User: My target is a bacterial acid phosphatase: MSVPRLIVFDLDFTLWDCGGVWCDCLCPPFRVQEQRIEDATGRLVRLYDDVHAILKHCDDQVISIALASRTEQPGWARELLTHLEITERFAYAEIYPSSKLRHFAALQQASGIAYEDMLFFDDEMRNIDEVGGLGVTSVFVREGLTAELFHASLNRFAEHRRCDPA

My starting binder is this antibody Fv: VH: QVQLVQSGAEVVKPGASVKVSCKASGYNIAVYRLHWVRQAPGQGLEWIGSIIPGFDYTNYAQKFQGRATLTVDTSISTAYMELSRLRSDDTAVYYCTRKKYGNDYYLGVWGKGTTVTVSS VL: DIVMTQTPLSLSVTPGQPASISCKSSQSLLQSYANDLFSWYLQKPGQSPQSLIYKASNRVSGVPDRFSGSGSGTDFTLKISRVEAEDVGVYYCGQKDGARFTFGSGTKVEIK

Structure prediction before any mutation:
Amino acid sequence: MSVPRLIVFDLDFTLWDCGGVWCDCLCPPFRVQEQRIEDATGRLVRLYDDVHAILKHCDDQVISIALASRTEQPGWARELLTHLEITERFAYAEIYPSSKLRHFAALQQASGIAYEDMLFFDDEMRNIDEVGGLGVTSVFVREGLTAELFHASLNRFAEHRRCDPA
Amino acid sequence: QVQLVQSGAEVVKPGASVKVSCKASGYNIAVYRLHWVRQAPGQGLEWIGSIIPGFDYTNYAQKFQGRATLTVDTSISTAYMELSRLRSDDTAVYYCTRKKYGNDYYLGVWGKGTTVTVSS
Amino acid sequence: DIVMTQTPLSLSVTPGQPASISCKSSQSLLQSYANDLFSWYLQKPGQSPQSLIYKASNRVSGVPDRFSGSGSGTDFTLKISRVEAEDVGVYYCGQKDGARFTFGSGTKVEIK
Repeated sequence: MSVPRLIVFDLDFTLWDCGGVWCDCLCPPFRVQEQRIEDATGRLVRLYDDVHAILKHCDDQVISIALASRTEQPGWARELLTHLEITERFAYAEIYPSSKLRHFAALQQASGIAYEDMLFFDDEMRNIDEVGGLGVTSVFVREGLTAELFHASLNRFAEHRRCDPA
Repeated sequence: QVQLVQSGAEVVKPGASVKVSCKASGYNIAVYRLHWVRQAPGQGLEWIGSIIPGFDYTNYAQKFQGRATLTVDTSISTAYMELSRLRSDDTAVYYCTRKKYGNDYYLGVWGKGTTVTVSS
Repeated sequence: DIVMTQTPLSLSVTPGQPASISCKSSQSLLQSYANDLFSWYLQKPGQSPQSLIYKASNRVSGVPDRFSGSGSGTDFTLKISRVEAEDVGVYYCGQKDGARFTFGSGTKVEIK
């Protein structure tokens, strides 16, 4: 069964929940308070329940992982990643406003990994459609990535490889 | 249909260990988080911990860290909760439970519970 | 850890009359986010807990419309518009804390 060579994650509503808003709608400064990360207005920033397990699984399977985020506040996103203590897990982090076509061009160039060998998770259909058009196996996420969806998506990746071998 | 079928009542002595089982059907036990919750007589619900078996990922409440061990045998779709160094205040009904759907915000599927009585 | 305080601890209700249960969370969160994490459960005599309300105000499928949840931030309320015999049991508030769950002490509802 084919395994992706790079798994790419969106941030907002895919890996983390920023109190129900996009991270660029938060109000810095950010602070760690009783093992919680909050913005200045008390919005809680946290990873979805299964994310640590998913990231650990990628490490255990020696699968490279990356970020692709369109946020208007790349500095805030990078600060939150540091507070969540997951920055070091990602081989690549493309965080800036633009179409995700730009993010994926940069990921392909930096990694040398073909689009057909990538698996992508995002909560916005426009990104799924655009990035899928590159040949990336792209998976729509509703209300955060779960272990079940992640597992099912590895199977979907393998099916795409069988139907469209590179 | 998702079902969680638990083992029968246990009577154990203080200082011993107990291992409660929870057989799952209707889903792949390896990829769903399973929770354990207990209820002492006349008391409220108390979360013990959770496990995602295929991801080798466990969490425990601080109170149970070092005493509770959660495992799963995926070949027979059965989860286990082992509690060591039992005391009389560990007498309780022990439940396995999970969200009905992975993105739910509540525990929607419950086993019927296993009564553990710690008695000298 | 989050501490959830329920009041009253017990409630004796004449059939057909309303009941109201309060729950206060020690966690200080923005109203909308706290609502997403908040749930109500009912444990009928001799049974496992069952879910009633999620995200503070949404009824779980199959729960009668006489049950309603409200509140925000740290203060939440469960109301039963007309208590029936089948509503007897212990009601628990619950709050999700990441992958963990914290429960209130419970409110026992009885029929007079």

Where does it sit?

Advisor: The heavy chain meets target helices around Ala53 and Ala147, while the light chain reaches Arg36 and nearby loops. Numbering is sequential along each chain, and residues not marked heavy or light are the target's. All structures and binding effects here are computed predictions, not laboratory measurements.

User: Heavy Asp56 in CDR-H2 grazes Lys56. How does heavy Asp56Pro affect binding?

Advisor: Negatively, by a large predicted margin, so the start remains the running best. The variant has no reliable pose. Proline may force an unsuitable backbone shape on the loop.

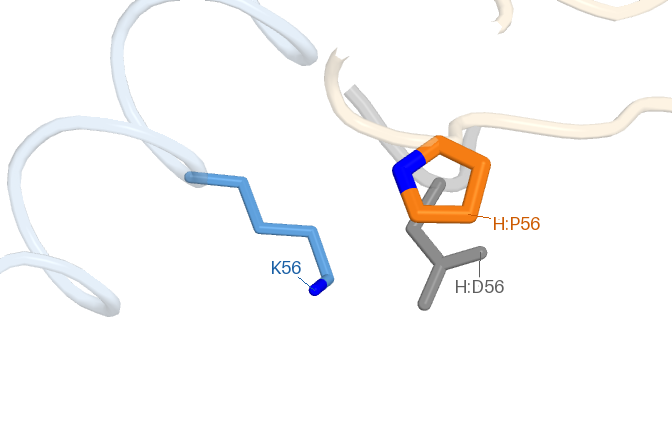
Heavy Asp56Pro near Lys56, with the old side chain gray, the new one orange and target residues blue. These views use one predicted model apiece and draw its polar contacts as dashes; a bond that most other predictions lack is treated as absent in the text.

User: Neighbouring heavy Phe55 rests against Ala53, Ile54, His57, Ala147 and Phe150. Does heavy Phe55Tyr strengthen or weaken the complex?

Advisor: It greatly weakens the predicted complex and is dropped. No dependable placement emerges. This largely nonpolar patch probably suits a plain phenyl ring, and burying a hydroxyl would be costly.

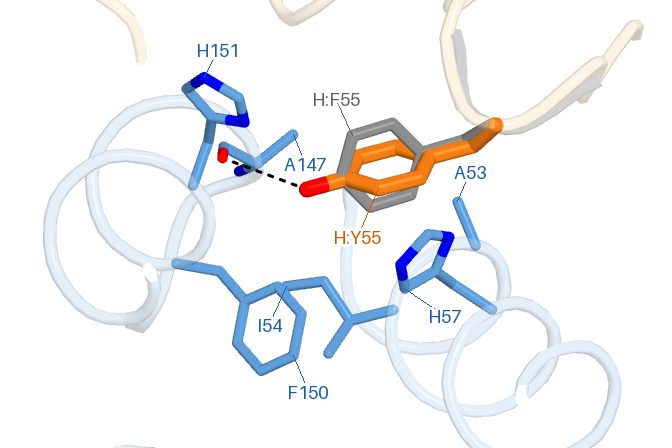
Heavy Phe55Tyr with Ala53, Ile54, His57, Ala147 and Phe150.

User: Light Ser32 in CDR-L1 has no stable contact, and light Gly98 in CDR-L3 brushes Arg46 and Asp49. Is light Ser32Tyr with light Gly98Asn an improvement?

Advisor: Yes, a predicted improvement, and the new running best. Light Tyr32 lies against Thr41, Gly42 and Arg43, light Asn98 skims Asp49, and light Leu29 gains Arg36. The ring's added surface may help, though neither mutation is isolated.

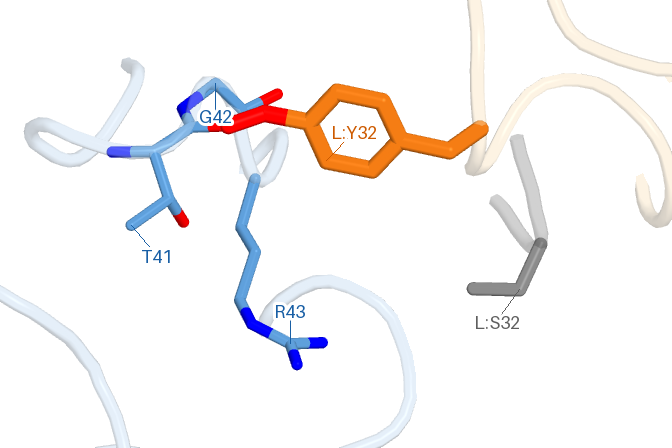
Light Ser32Tyr with Thr41, Gly42 and Arg43, the old binder overlaid on the new pose.

User: Light Lys55 in CDR-L2 makes no lasting contact. What's your verdict on light Lys55Asn?

Advisor: Unfavourable; predicted binding falls sharply, so lysine stays. Asparagine makes no lasting contact either. Light Ala99 gains a backbone hydrogen bond to Asp49 and light Leu29 loses Arg36, which hardly explains so large a fall.

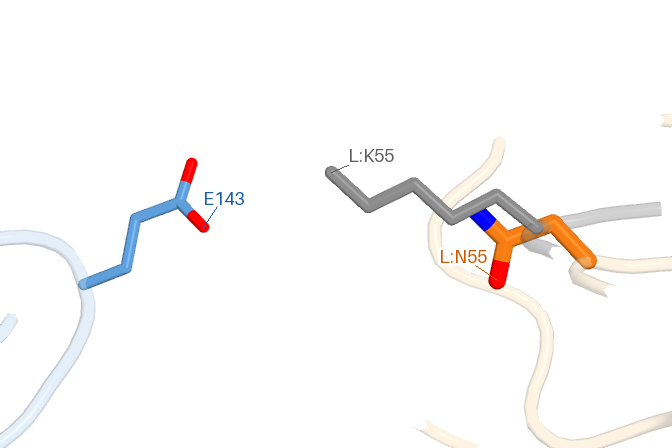
Light Lys55Asn with Glu143.

User: Heavy Tyr32 in CDR-H1 touches Glu148, and light Tyr33 in CDR-L1 touches Gly19. Frankly, is heavy Tyr32Phe with light Tyr33Phe bad news?

Advisor: No, good news: predicted binding rises, and both are kept. Heavy Phe32 still meets Glu148, while light Phe33 shifts to Leu44 and Arg46. Light Ala99 gains a backbone hydrogen bond to Asp49, and light Asp97 loses its Arg36 salt bridge. A less polar ring may suit Leu44, but either mutation could be responsible.

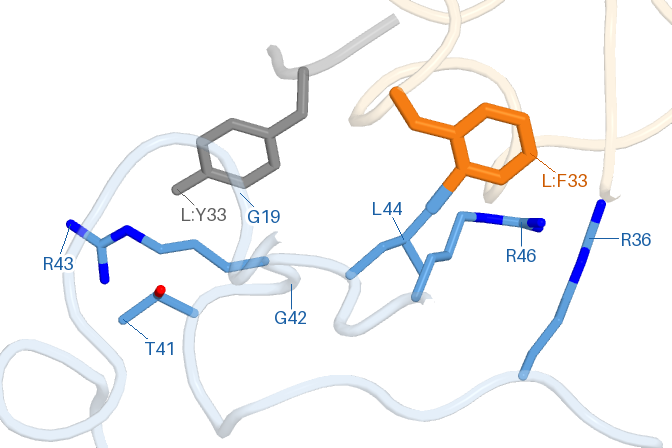
Light Tyr33Phe with target residues including Gly19, Leu44 and Arg46.

User: Heavy Phe55 occupies its helical patch, and light Lys96 in CDR-L3 salt-bridges Asp49. What's the effect of heavy Phe55Gln with light Lys96Arg?

Advisor: Strongly negative in the prediction, so neither is kept. There is no trustworthy pose. Arginine preserves the charge, making the lost ring the likelier cause, though that is an inference.

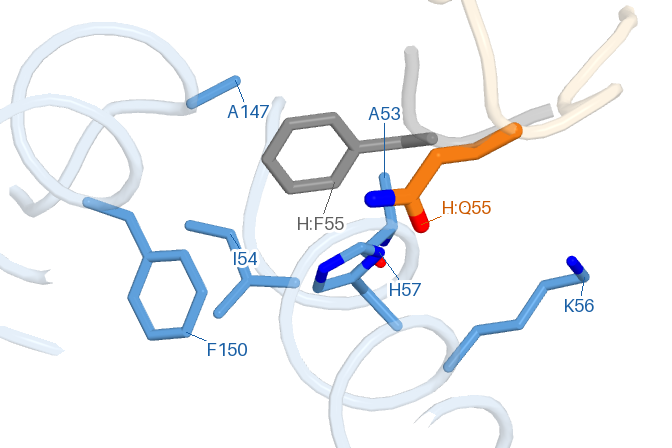
Heavy Phe55Gln overlaid on the earlier pose, near Ala53, Ile54, His57, Ala147 and Phe150.

User: Heavy Val31 in CDR-H1 touches Glu148 and His151, with a backbone hydrogen bond to the former. Light Asp97 in CDR-L3 salt-bridges Arg46. Do heavy Val31Ile and light Asp97Phe strengthen or weaken the complex?

Advisor: Neither, as modelled, so the running best stands. Heavy Ile31 keeps the packing without the hydrogen bond, and light Phe97 trades the salt bridge for packing against Arg36 and Leu44. Heavy Asn103 bonds to Arg142's backbone, and light Leu37 meets Arg46. Gains and losses may cancel.

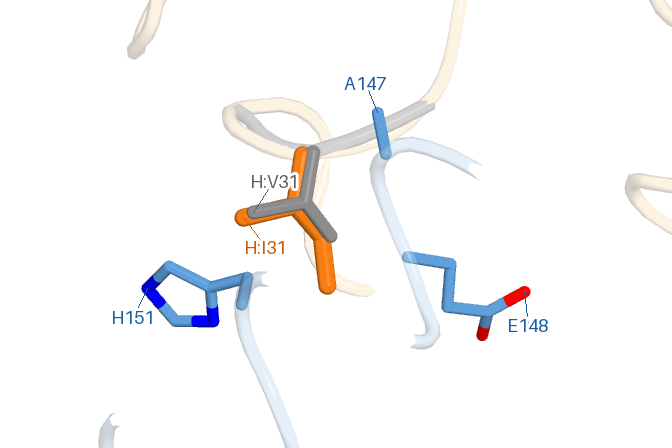
Heavy Val31Ile with Ala147, Glu148 and His151.

User: Light Asn35 in CDR-L1 has no consistent contact. Does light Asn35Lys improve binding?

Advisor: Yes, predicted binding improves, making this the running best. Lysine has no consistent contact either, but heavy Asn103 hydrogen-bonds to Arg142's backbone, light Phe33 reaches Arg43, and light Asp97 regains its Arg36 salt bridge. The benefit seems indirect, perhaps through loop positioning.

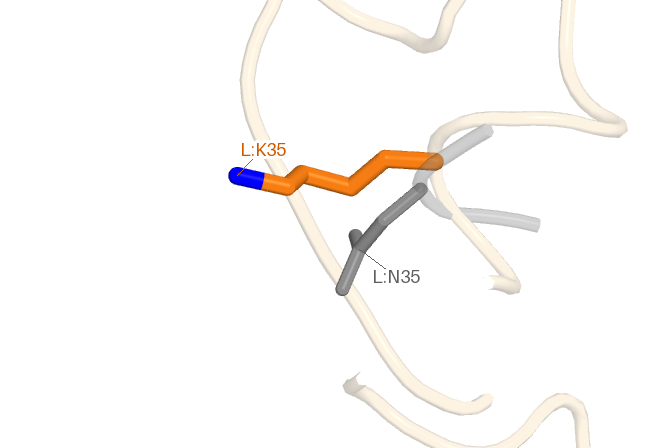
Light Asn35Lys, with no target residue close enough to draw.

User: Heavy Tyr57 in CDR-H2 lies across His52, Ala53 and Lys56, and heavy Tyr105 in CDR-H3 grazes Arg46. What's the verdict on heavy Tyr57Gln with heavy Tyr105Lys?

Advisor: Unfavourable; computed binding drops steeply, and both are discarded. Heavy Gln57 retains only Ala53, and heavy Asp56 loses a backbone hydrogen bond to Lys56. Heavy Lys105 salt-bridges Glu143 and heavy Ile52 meets Asp50, but these apparently cannot make up for the lost rings.

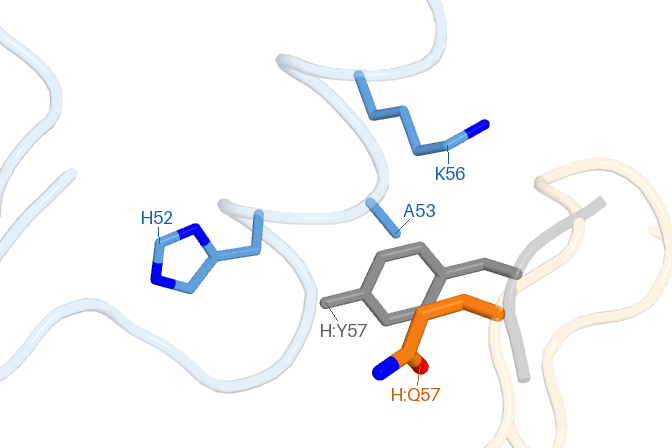
Heavy Tyr57Gln with His52, Ala53 and Lys56.

User: Heavy Pro53 in CDR-H2 lacks stable contacts, and light Leu30 in CDR-L1 brushes Glu38 and Leu44. Is heavy Pro53Ala with light Leu30Gly bad news?

Advisor: No, predicted binding rises, and both carry forward. Heavy Ala53 still lacks stable contacts, and light Gly30 only skims Glu38 and Gly42. The contacts don't explain the gain; the loops may settle more easily.

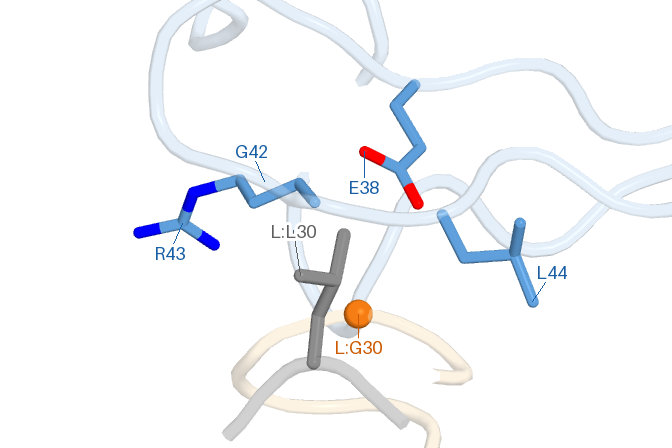
Light Leu30Gly with Glu38, Gly42, Arg43 and Leu44.

User: Light Phe33 now touches Asp17, Cys18, Gly19, Leu44, Val45 and Arg46. What's the effect of light Phe33Tyr?

Advisor: Neutral, by prediction, so phenylalanine stays. Tyrosine hydrogen-bonds to Asp17 but packs against only Asp17 and Arg46. The new bond may offset the narrower packing.

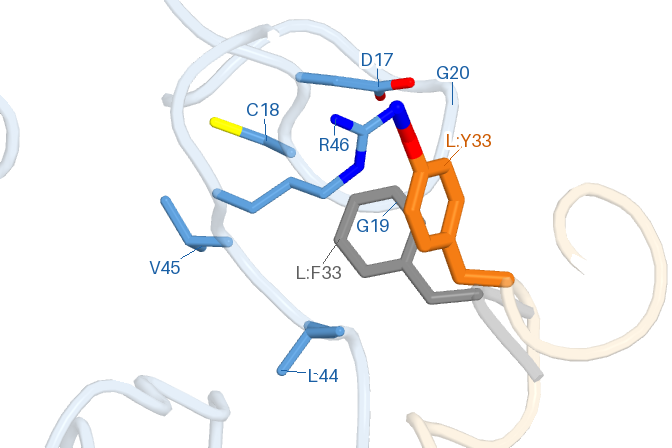
Light Phe33Tyr with target residues including Asp17, Leu44 and Arg46.

User: Heavy Phe55 still contacts Ala53, Ile54, His57, Ala147 and Phe150. Does heavy Phe55Pro strengthen or weaken the complex?

Advisor: It severely weakens the modelled complex and is dropped. No convincing pose appears. Proline removes the aromatic ring and constrains the backbone; alongside tyrosine and glutamine, it suggests this patch needs both bulk and nonpolar character.

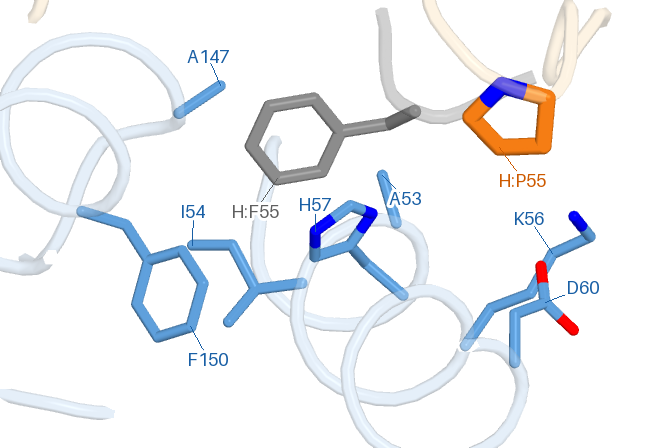
Heavy Phe55Pro overlaid on the earlier pose, near Ala53, Ile54, His57, Ala147 and Phe150.

User: Light Leu29 in CDR-L1 leans on Arg36, while light Asn98 now has no regular partner. Is light Leu29Ala with light Asn98Leu an improvement?

Advisor: No, a predicted regression, so neither is kept. Light Ala29 only grazes Arg36 and Leu44, and light Leu98 brushes Asp49. Light Tyr32 gains Thr41, while light Lys96 loses packing against Asp49. Reduced packing may contribute, but the mutations' effects can't be separated.

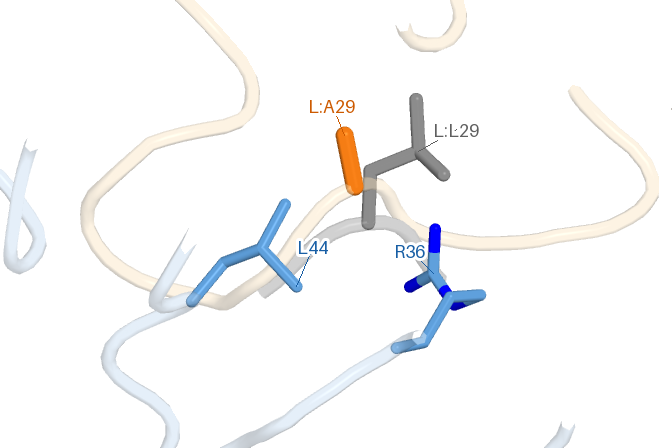
Light Leu29Ala with Arg36 and Leu44.

User: With light Leu29 against Arg36 and light Ala99 in CDR-L3 against Asp49, what's your verdict on light Leu29Ile plus light Ala99Val?

Advisor: Neutral; predicted binding is flat, and the running best stands. Light Ile29 skims Arg36 and Glu38, light Val99 keeps Asp49, and light Lys96 again loses its packing there. Similar losses thus probably don't fully explain the previous variant's decline.

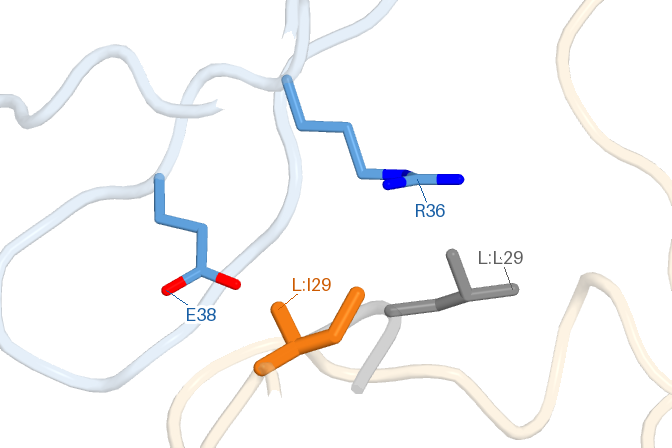
Light Leu29Ile with Arg36 and Glu38, the old binder overlaid on the new pose.

User: Light Gln31 in CDR-L1 brushes Thr41 and Gly42, and light Phe33 spans the Asp17 and Leu44 loops. Is light Gln31Glu with light Phe33Tyr bad news?

Advisor: No, the predicted news is neutral, and neither is adopted. Light Glu31 grazes Gly42, while light Tyr33 meets Gly19, Arg43 and Leu44 and hydrogen-bonds to Arg43. Light Ser28 gains a backbone hydrogen bond to Arg36, and light Tyr32 meets Thr41. Again, polar bonds may balance lost packing.

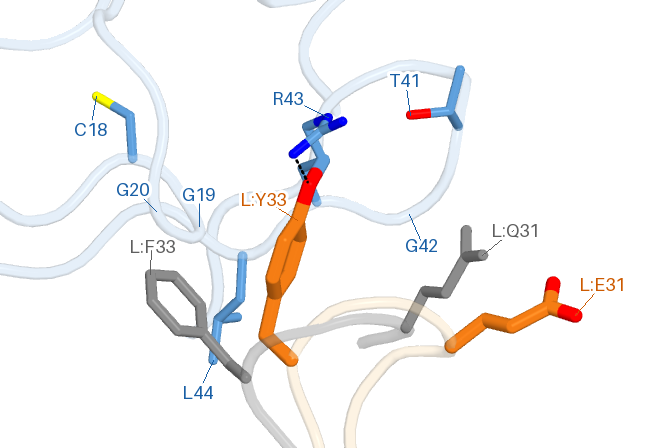
Light Phe33Tyr and light Gln31Glu near Gly19, Thr41, Gly42, Arg43 and Leu44.

User: Light Asp36 in CDR-L1 sits near Asp17, which is also negative. What's the effect of light Asp36Leu?

Advisor: Positive in the prediction, giving a new running best. Leucine only brushes Asp17, but light Tyr32 now packs against and hydrogen-bonds to it. Heavy Phe55 gains a backbone hydrogen bond to Lys56, while light Lys96 loses its Asp49 packing and its closeness to positive Arg46. Relief of charge repulsion is the likely benefit.

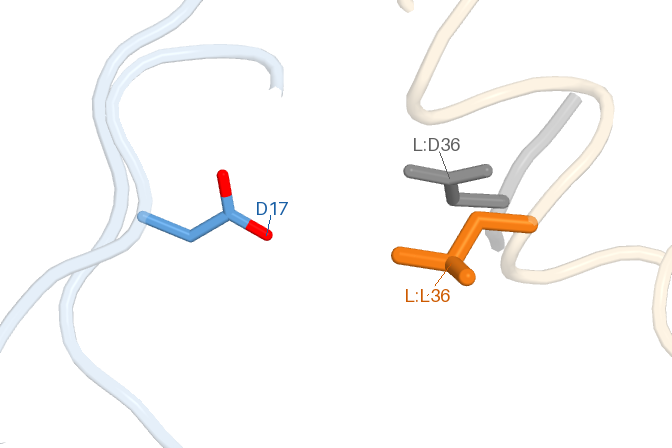
Light Asp36Leu with Asp17.

User: Which design is best overall?

Advisor: That variant, predicted to bind far better than the start: VH: QVQLVQSGAEVVKPGASVKVSCKASGYNIAVFRLHWVRQAPGQGLEWIGSIIAGFDYTNYAQKFQGRATLTVDTSISTAYMELSRLRSDDTAVYYCTRKKYGNDYYLGVWGKGTTVTVSS VL: DIVMTQTPLSLSVTPGQPASISCKSSQSLGQYFAKLLFSWYLQKPGQSPQSLIYKASNRVSGVPDRFSGSGSGTDFTLKISRVEAEDVGVYYCGQKDNARFTFGSGTKVEIK

It carries heavy Tyr32Phe and Pro53Ala, plus light Leu30Gly, Ser32Tyr, Tyr33Phe, Asn35Lys, Asp36Leu and Gly98Asn. Its interface is modelled with confidence.

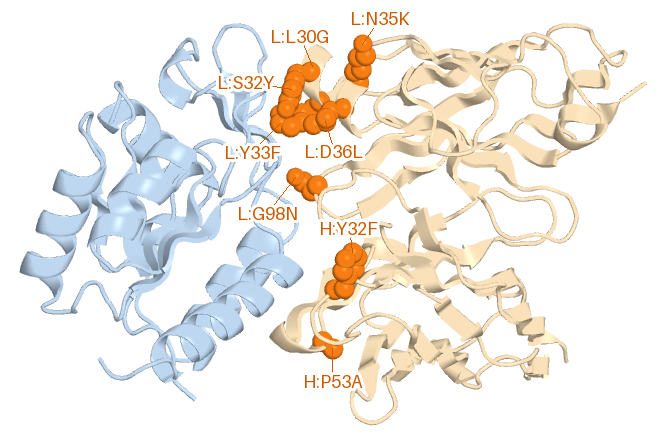
The final complex, with the target pale blue, the binder pale orange and side chains that differ from the start as orange spheres.

User: What does this target want from a binder?

Advisor: The predictions favour aromatic rings on two surfaces. On the helices, heavy Phe55 fills the nonpolar patch, with heavy Tyr57 alongside. On the loops around Asp17 and Leu44, they favour light Tyr32 and either phenylalanine or tyrosine at light position 33.

Complementary charges complete the modelled interface, though no variant isolates them: heavy Lys99 and light Lys96 pair with Asp49, heavy Arg33 with Asp50, and light Asp97 with Arg36 and Arg46.

The predictions also favour lysine at light positions 35 and 55, despite their lack of stable contacts. They argue against an acidic side chain facing Asp17, proline at heavy position 56, removing heavy Tyr57 and Tyr105 together, and replacing heavy Phe55, even with tyrosine.